The site addressed here on replication protein RepA from Candidatus Thorarchaeota poses a problem of mixed chemistry. Its strands and loops set aliphatic side chains among acidic and basic ones, so a binder must cover nonpolar surface while accommodating charges of both signs.

The target sequence is: MAEEKSYSRRKPSKLMRIRDLSAKITEPVRIMGIVVDSSPGSAVIQDIFDDVKKAKKIQVSVEGTLEIKHKYMLIGEVTEKKIEGGKELRLNATIAHNIDTFDIALYKEALEMEEQVTRSMIG

The starting binder is a 122-residue nanobody: QVQLVESGGGMVQPGGSLRLSCAASGFTVSDFFMSWVRRAPGKGPEWVSTISSLSGITYYADSVKGRFTISRDNAKNTLYLQMNSLKPEDTALYYCARENIGILSLDPYDHWGQGTQVTVSS

All structures and binding effects described are computed, and only experiment could confirm them. Numbering is sequential along each chain and follows no antibody scheme. Each step mutates the parent sequence, meaning the best design up to that point, and is judged against it.

The first step examines I101L together with I103G in CDR3, where Ile101 grazes target Glu88 and Ile103 rests against target Leu89. Predicted binding is greatly diminished by the pair. No reliable bound arrangement emerges, and this step alone cannot apportion the loss between the two mutations.

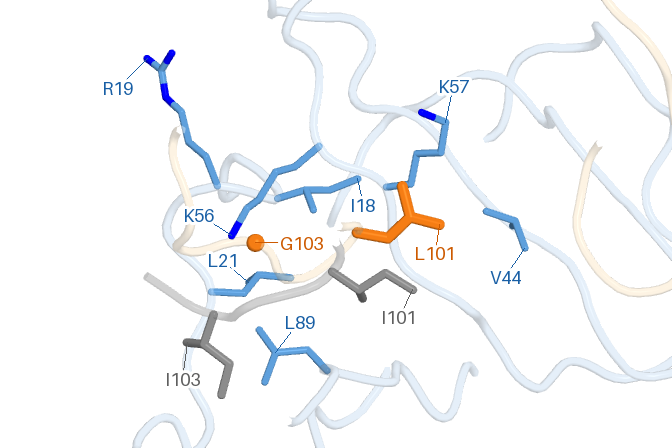
I101L and I103G are overlaid on the parent pose near target Val44, Lys56, Lys57 and Leu89, with old side chains gray, new ones orange and target residues blue. The close-ups each come from a single predicted structure, whose polar contacts are dashed; a bond that most other predictions lack is treated as absent in the text.

When it comes to G56P, which replaces a CDR2 glycine in marginal contact with target Asp37, modelled binding gets much worse. The variant cannot be placed with confidence. Proline restricts the backbone and may distort the loop whose residues 52 to 55 hydrogen-bond to that aspartate.

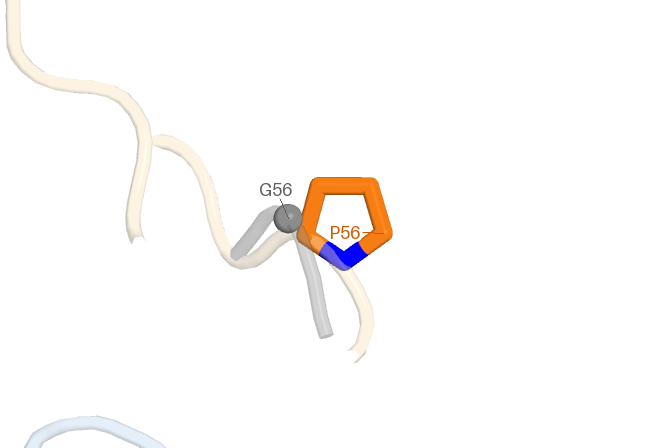
G56P is overlaid on the parent pose, with no target residue near enough to be drawn.

F33W enlarges a CDR1 ring that lies against target Val36, Asp37, Val44 and Lys57. The computed outcome, with the parent sequence as the point of comparison, is a large loss. No dependable complex results, which suggests that a space suited to a phenyl ring cannot accept the bulkier indole.

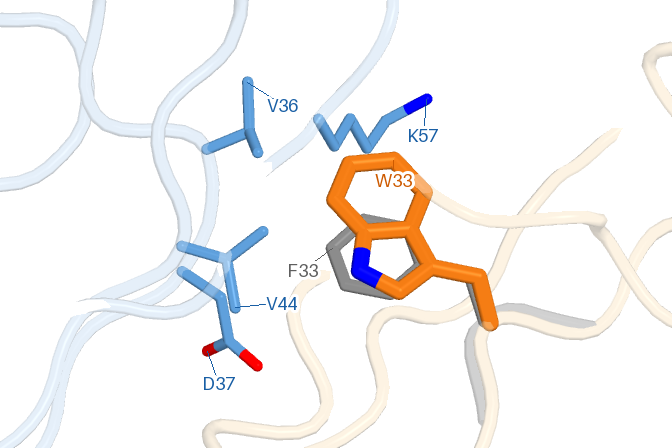
F33W is overlaid on the parent pose among target Val36, Asp37, Val44 and Lys57.

I103G alone removes the CDR3 side chain that meets target Leu89. Versus the parent sequence, this variant is predicted to be much the weaker binder, and its position on the target is unresolved. In this background the loop may need either the nonpolar contact or a backbone less flexible than glycine provides.

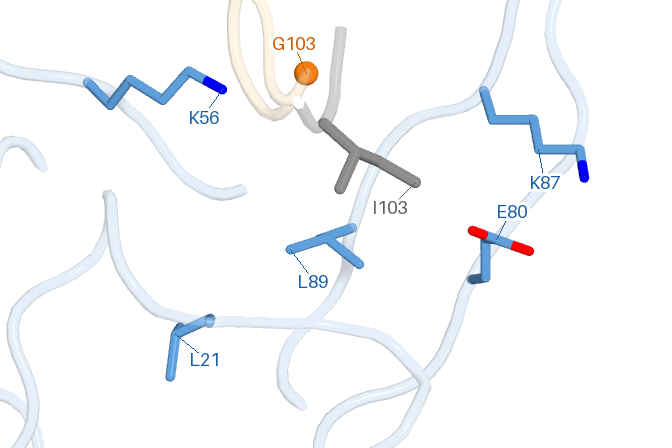
I103G is overlaid on the parent pose near target Lys56, Lys87 and Leu89.

F27D replaces a CDR1 phenylalanine that only brushes target Glu84. Modelling suggests that the mutation greatly loosens binding, leaving no well-defined complex. A carboxylate near that glutamate is plausibly repelled, and the lost ring may also support the shape of CDR1.

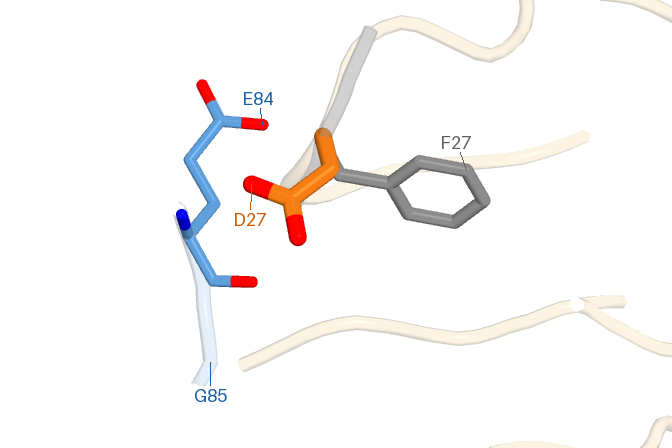
F27D is overlaid on the parent pose beside target Glu84 and Gly85.

Here I57Y and I101L are examined together. Ile57 in CDR2 contacts target Ile68, while Ile101 in CDR3 scarcely reaches target Glu88. Predicted binding is enhanced, and both mutations enter the parent sequence. Tyr57 keeps the Ile68 contact and extends to target Lys69, and Leu101 settles against target Lys57 and Glu88. Fuller packing is the likely reason, although neither mutation can be credited separately.

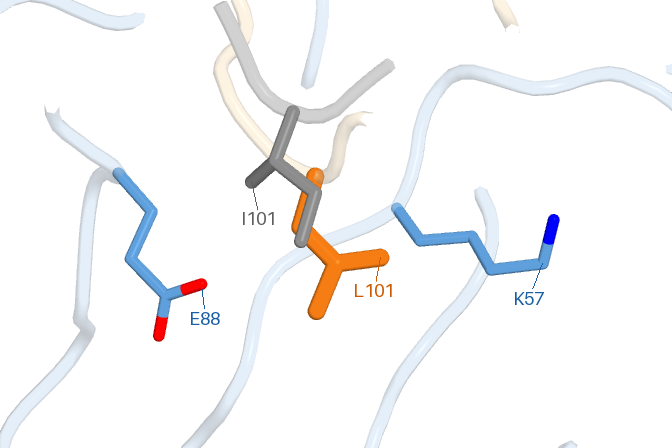
I101L is shown with target Lys57 and Glu88.

As for E99W, which replaces a CDR3 glutamate that lies along target Lys57 and forms a salt bridge with it, computed binding gets much worse. No credible docking is found. Tryptophan cannot pair with the lysine's charge, and its bulk probably adds to the penalty.

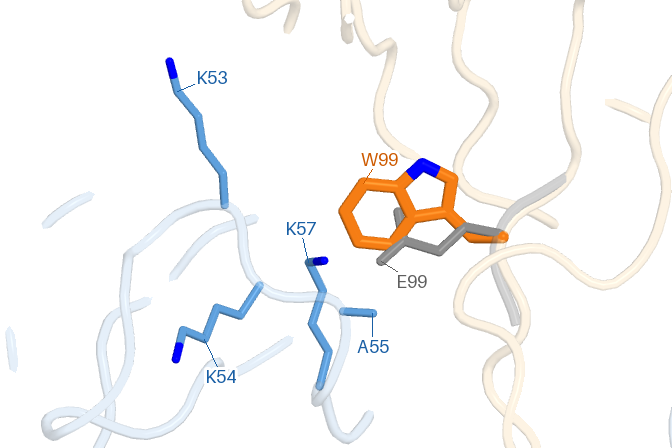
E99W is overlaid on the parent pose near target Lys53, Lys54, Ala55 and Lys57.

G26A and L101E alter a CDR1 glycine at the edge of target Glu84 and the CDR3 leucine seated against target Lys57 and Glu88. The predicted outcome is roughly a wash, and the parent sequence is retained. Ala26 makes no steady contact, and Glu101 sits near the like charge of target Glu88. The binder shifts, losing the contacts of Phe27 and Arg98 with target Glu84 and of Phe32 with target Ile83. These changes do not explain why the variant holds level.

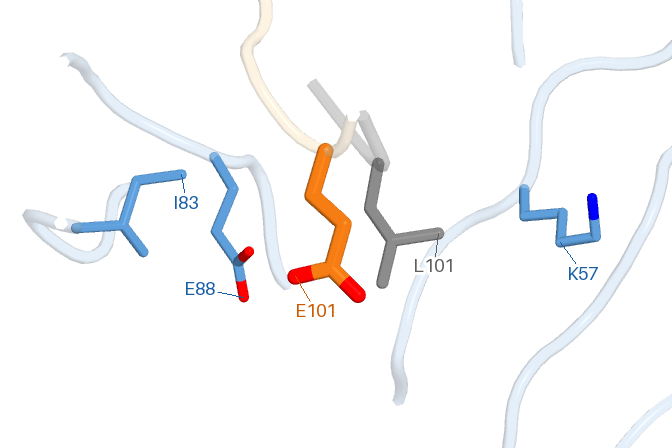
L101E is shown with target Lys57, Ile83 and Glu88.

Y57M substitutes a flexible chain for the CDR2 ring that covers target Ile68 and Lys69. Versus the parent sequence, the variant is expected to be a far weaker binder, with no trustworthy bound geometry. Since both isoleucine and tyrosine support a complex, this position may need a more rigid shape than methionine offers.

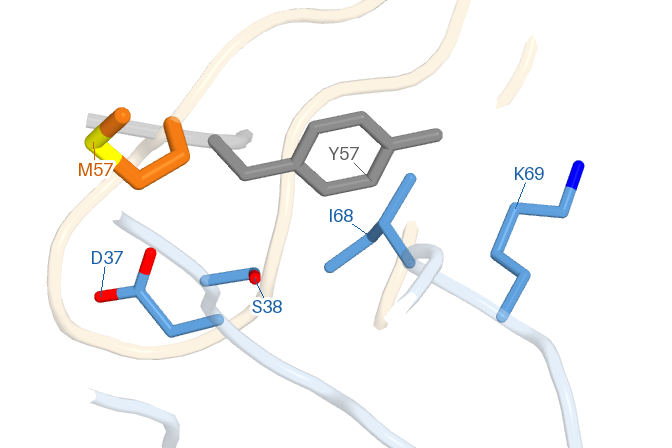
Y57M is shown with target Asp37, Ser38, Ile68 and Lys69.

L106D places an acid where a CDR3 leucine lightly touches target Lys56. The modelled complex suggests that it tightens binding, and it is carried forward. Asp106 also makes only slight contact with that lysine, while binder Pro108 loses its packing against target Ala55. Direct contacts do not account for the gain, but longer-range attraction to this lysine-rich stretch of the target might.

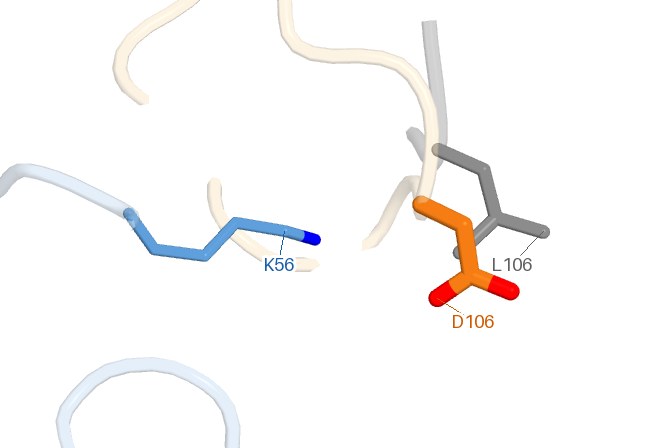
L106D is shown with target Lys56.

Here I103G is examined in a parent sequence carrying Tyr57, Leu101 and Asp106, where Ile103 still leans on target Leu89. Predicted binding is enhanced, and the mutation is kept. Gly103 gives up that packing and merely skims target Lys56, so the contacts offer no clear explanation.

The contrast with the earlier large losses implies that the effect depends on the surrounding sequence. Leu101 alone does not rescue the glycine, as the first step shows. With Tyr57 and Asp106 also present, the binder may be held well enough for a flexible residue to help CDR3 settle.

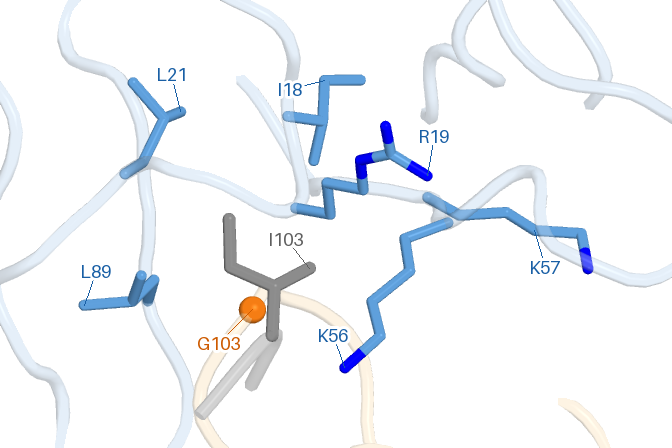
I103G is shown with target Ile18, Lys56, Lys57 and Leu89.

When it comes to F33R, which replaces the CDR1 ring lodged among target Val36, Asp37, Val44 and Lys57, modelled binding gets worse. Arg33 retains packing only with Lys57, bringing two positive charges together. Binder Asp106 gains a salt bridge to target Lys56, but Ser52 loses its hydrogen bond to target Asp37, and Val2 and Glu99 lose packing with target Glu84 and Lys57, respectively. Repulsion and the uncovered valines probably outweigh the new ion pair.

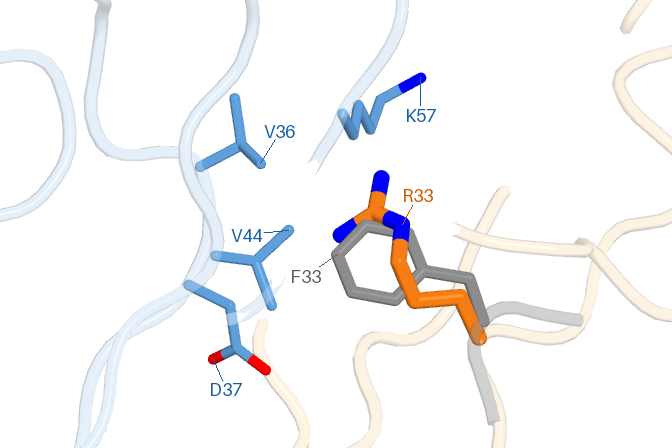
F33R is shown with target Val36, Asp37, Val44 and Lys57.

D106Q exchanges the CDR3 aspartate on the fringe of target Lys56 for a longer, neutral amide. The computed outcome relative to the parent sequence is a large loss, and no reliable complex is obtained. The negative charge may matter more than its sparse contact implies, although side-chain length changes too.

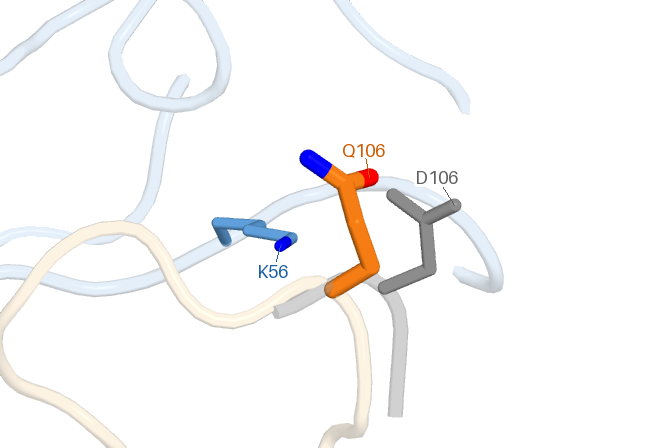
D106Q is overlaid on the parent pose beside target Lys56.

G102Q adds a side chain to a CDR3 glycine that shares a main-chain hydrogen bond with target Lys57. The variant is predicted to be about as good a binder as the parent sequence, which stays in place. Gln102 keeps that bond, adds hydrogen bonds to the backbone of target Ile18 and Leu89, and packs against both and target Ile58. Binder Leu54 gains contact with target Val44, while Val2 parts from target Glu84. The cost of ordering and desolvating glutamine may cancel the added contacts.

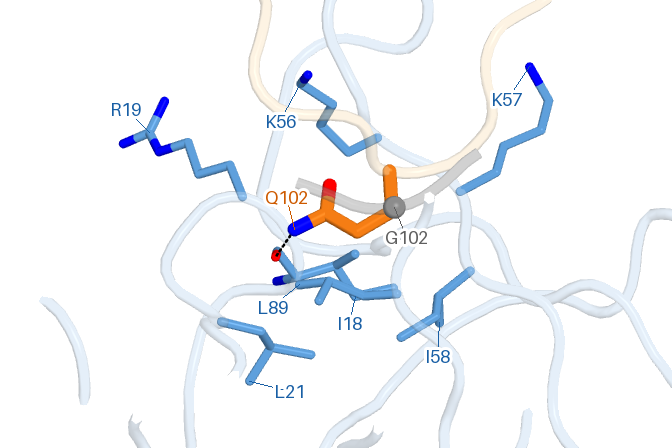
G102Q is shown with target Ile18, Lys57, Ile58 and Leu89.

D106N converts the CDR3 aspartate that just reaches target Lys56 into an amide of nearly the same size. Modelling suggests that this sharply loosens binding, and the binder has no assured placement. Because shape is largely preserved, this result and that for glutamine point to charge as the useful property.

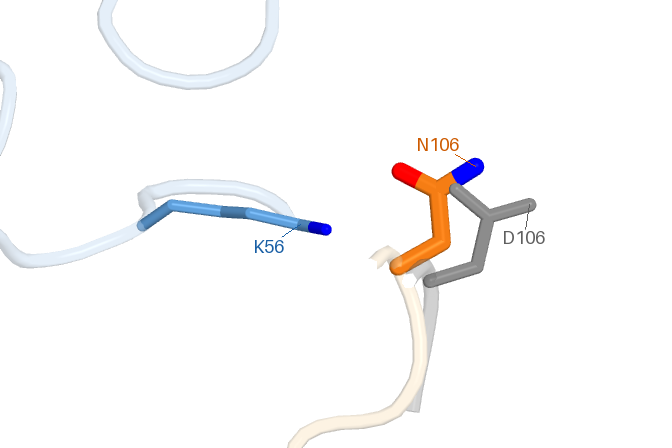
D106N is overlaid on the parent pose beside target Lys56.

Here L101D is examined, at a CDR3 leucine that now contacts target Val44 and Lys57 and hydrogen-bonds through its backbone to target Glu88. Predicted binding is greatly diminished. Asp101 makes only glancing contact with target Lys57, Glu88 and Arg90. The binder shifts, and Phe27 and Glu99 lose their packing against target Glu84 and Lys57, respectively. Since glutamate is tolerated alongside G26A in an earlier parent sequence, charge alone is an unlikely cause, and aspartate's short reach may contribute.

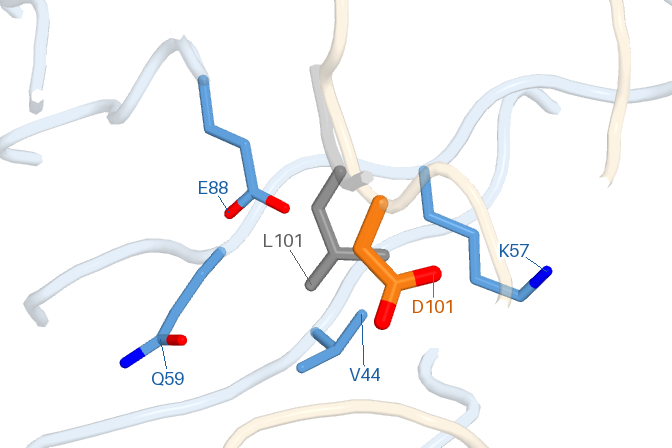
L101D is shown with target Val44, Lys57, Gln59 and Glu88.

The best design of the series carries I57Y, I101L, I103G and L106D, and is predicted to bind far better than the starting nanobody, through a confidently modelled interface.

Its sequence is: QVQLVESGGGMVQPGGSLRLSCAASGFTVSDFFMSWVRRAPGKGPEWVSTISSLSGYTYYADSVKGRFTISRDNAKNTLYLQMNSLKPEDTALYYCARENLGGLSDDPYDHWGQGTQVTVSS

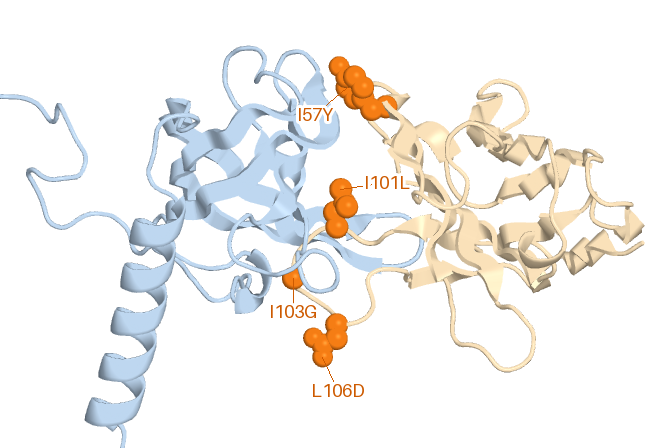
The whole final complex is shown with the target pale blue, the binder pale orange and the side chains that differ from the start as orange spheres.

The predictions favor a binder that combines close nonpolar packing with selectively placed negative charge. At the center, binder Phe33 covers target Val36, Asp37, Val44 and Lys57, and is preferred to both tryptophan and arginine. CDR2 residues 52 to 55 surround target Asp37 with hydrogen bonds, with glycine preferred to proline at binder position 56. Tyr57 rests on target Ile68, where methionine is a poor substitute. On another flank, binder Val2, Phe27, Phe32 and Arg98 engage target Ile83 and Glu84, and aspartate at position 27 is disfavored.

In CDR3, the predictions favor Glu99 paired with target Lys57, Asp106 near target Lys56, and a leucine at 101 that reaches target Val44 and Lys57. They argue against tryptophan at 99, neutral amides at 106 and aspartate at 101. Binder Gly102 and Ser105 hold the same two lysines through backbone hydrogen bonds, and the extra contacts of a glutamine at 102 bring no clear benefit. Glycine at 103 is favored only in the background containing Tyr57, Leu101 and Asp106, so it is best treated as part of that combination.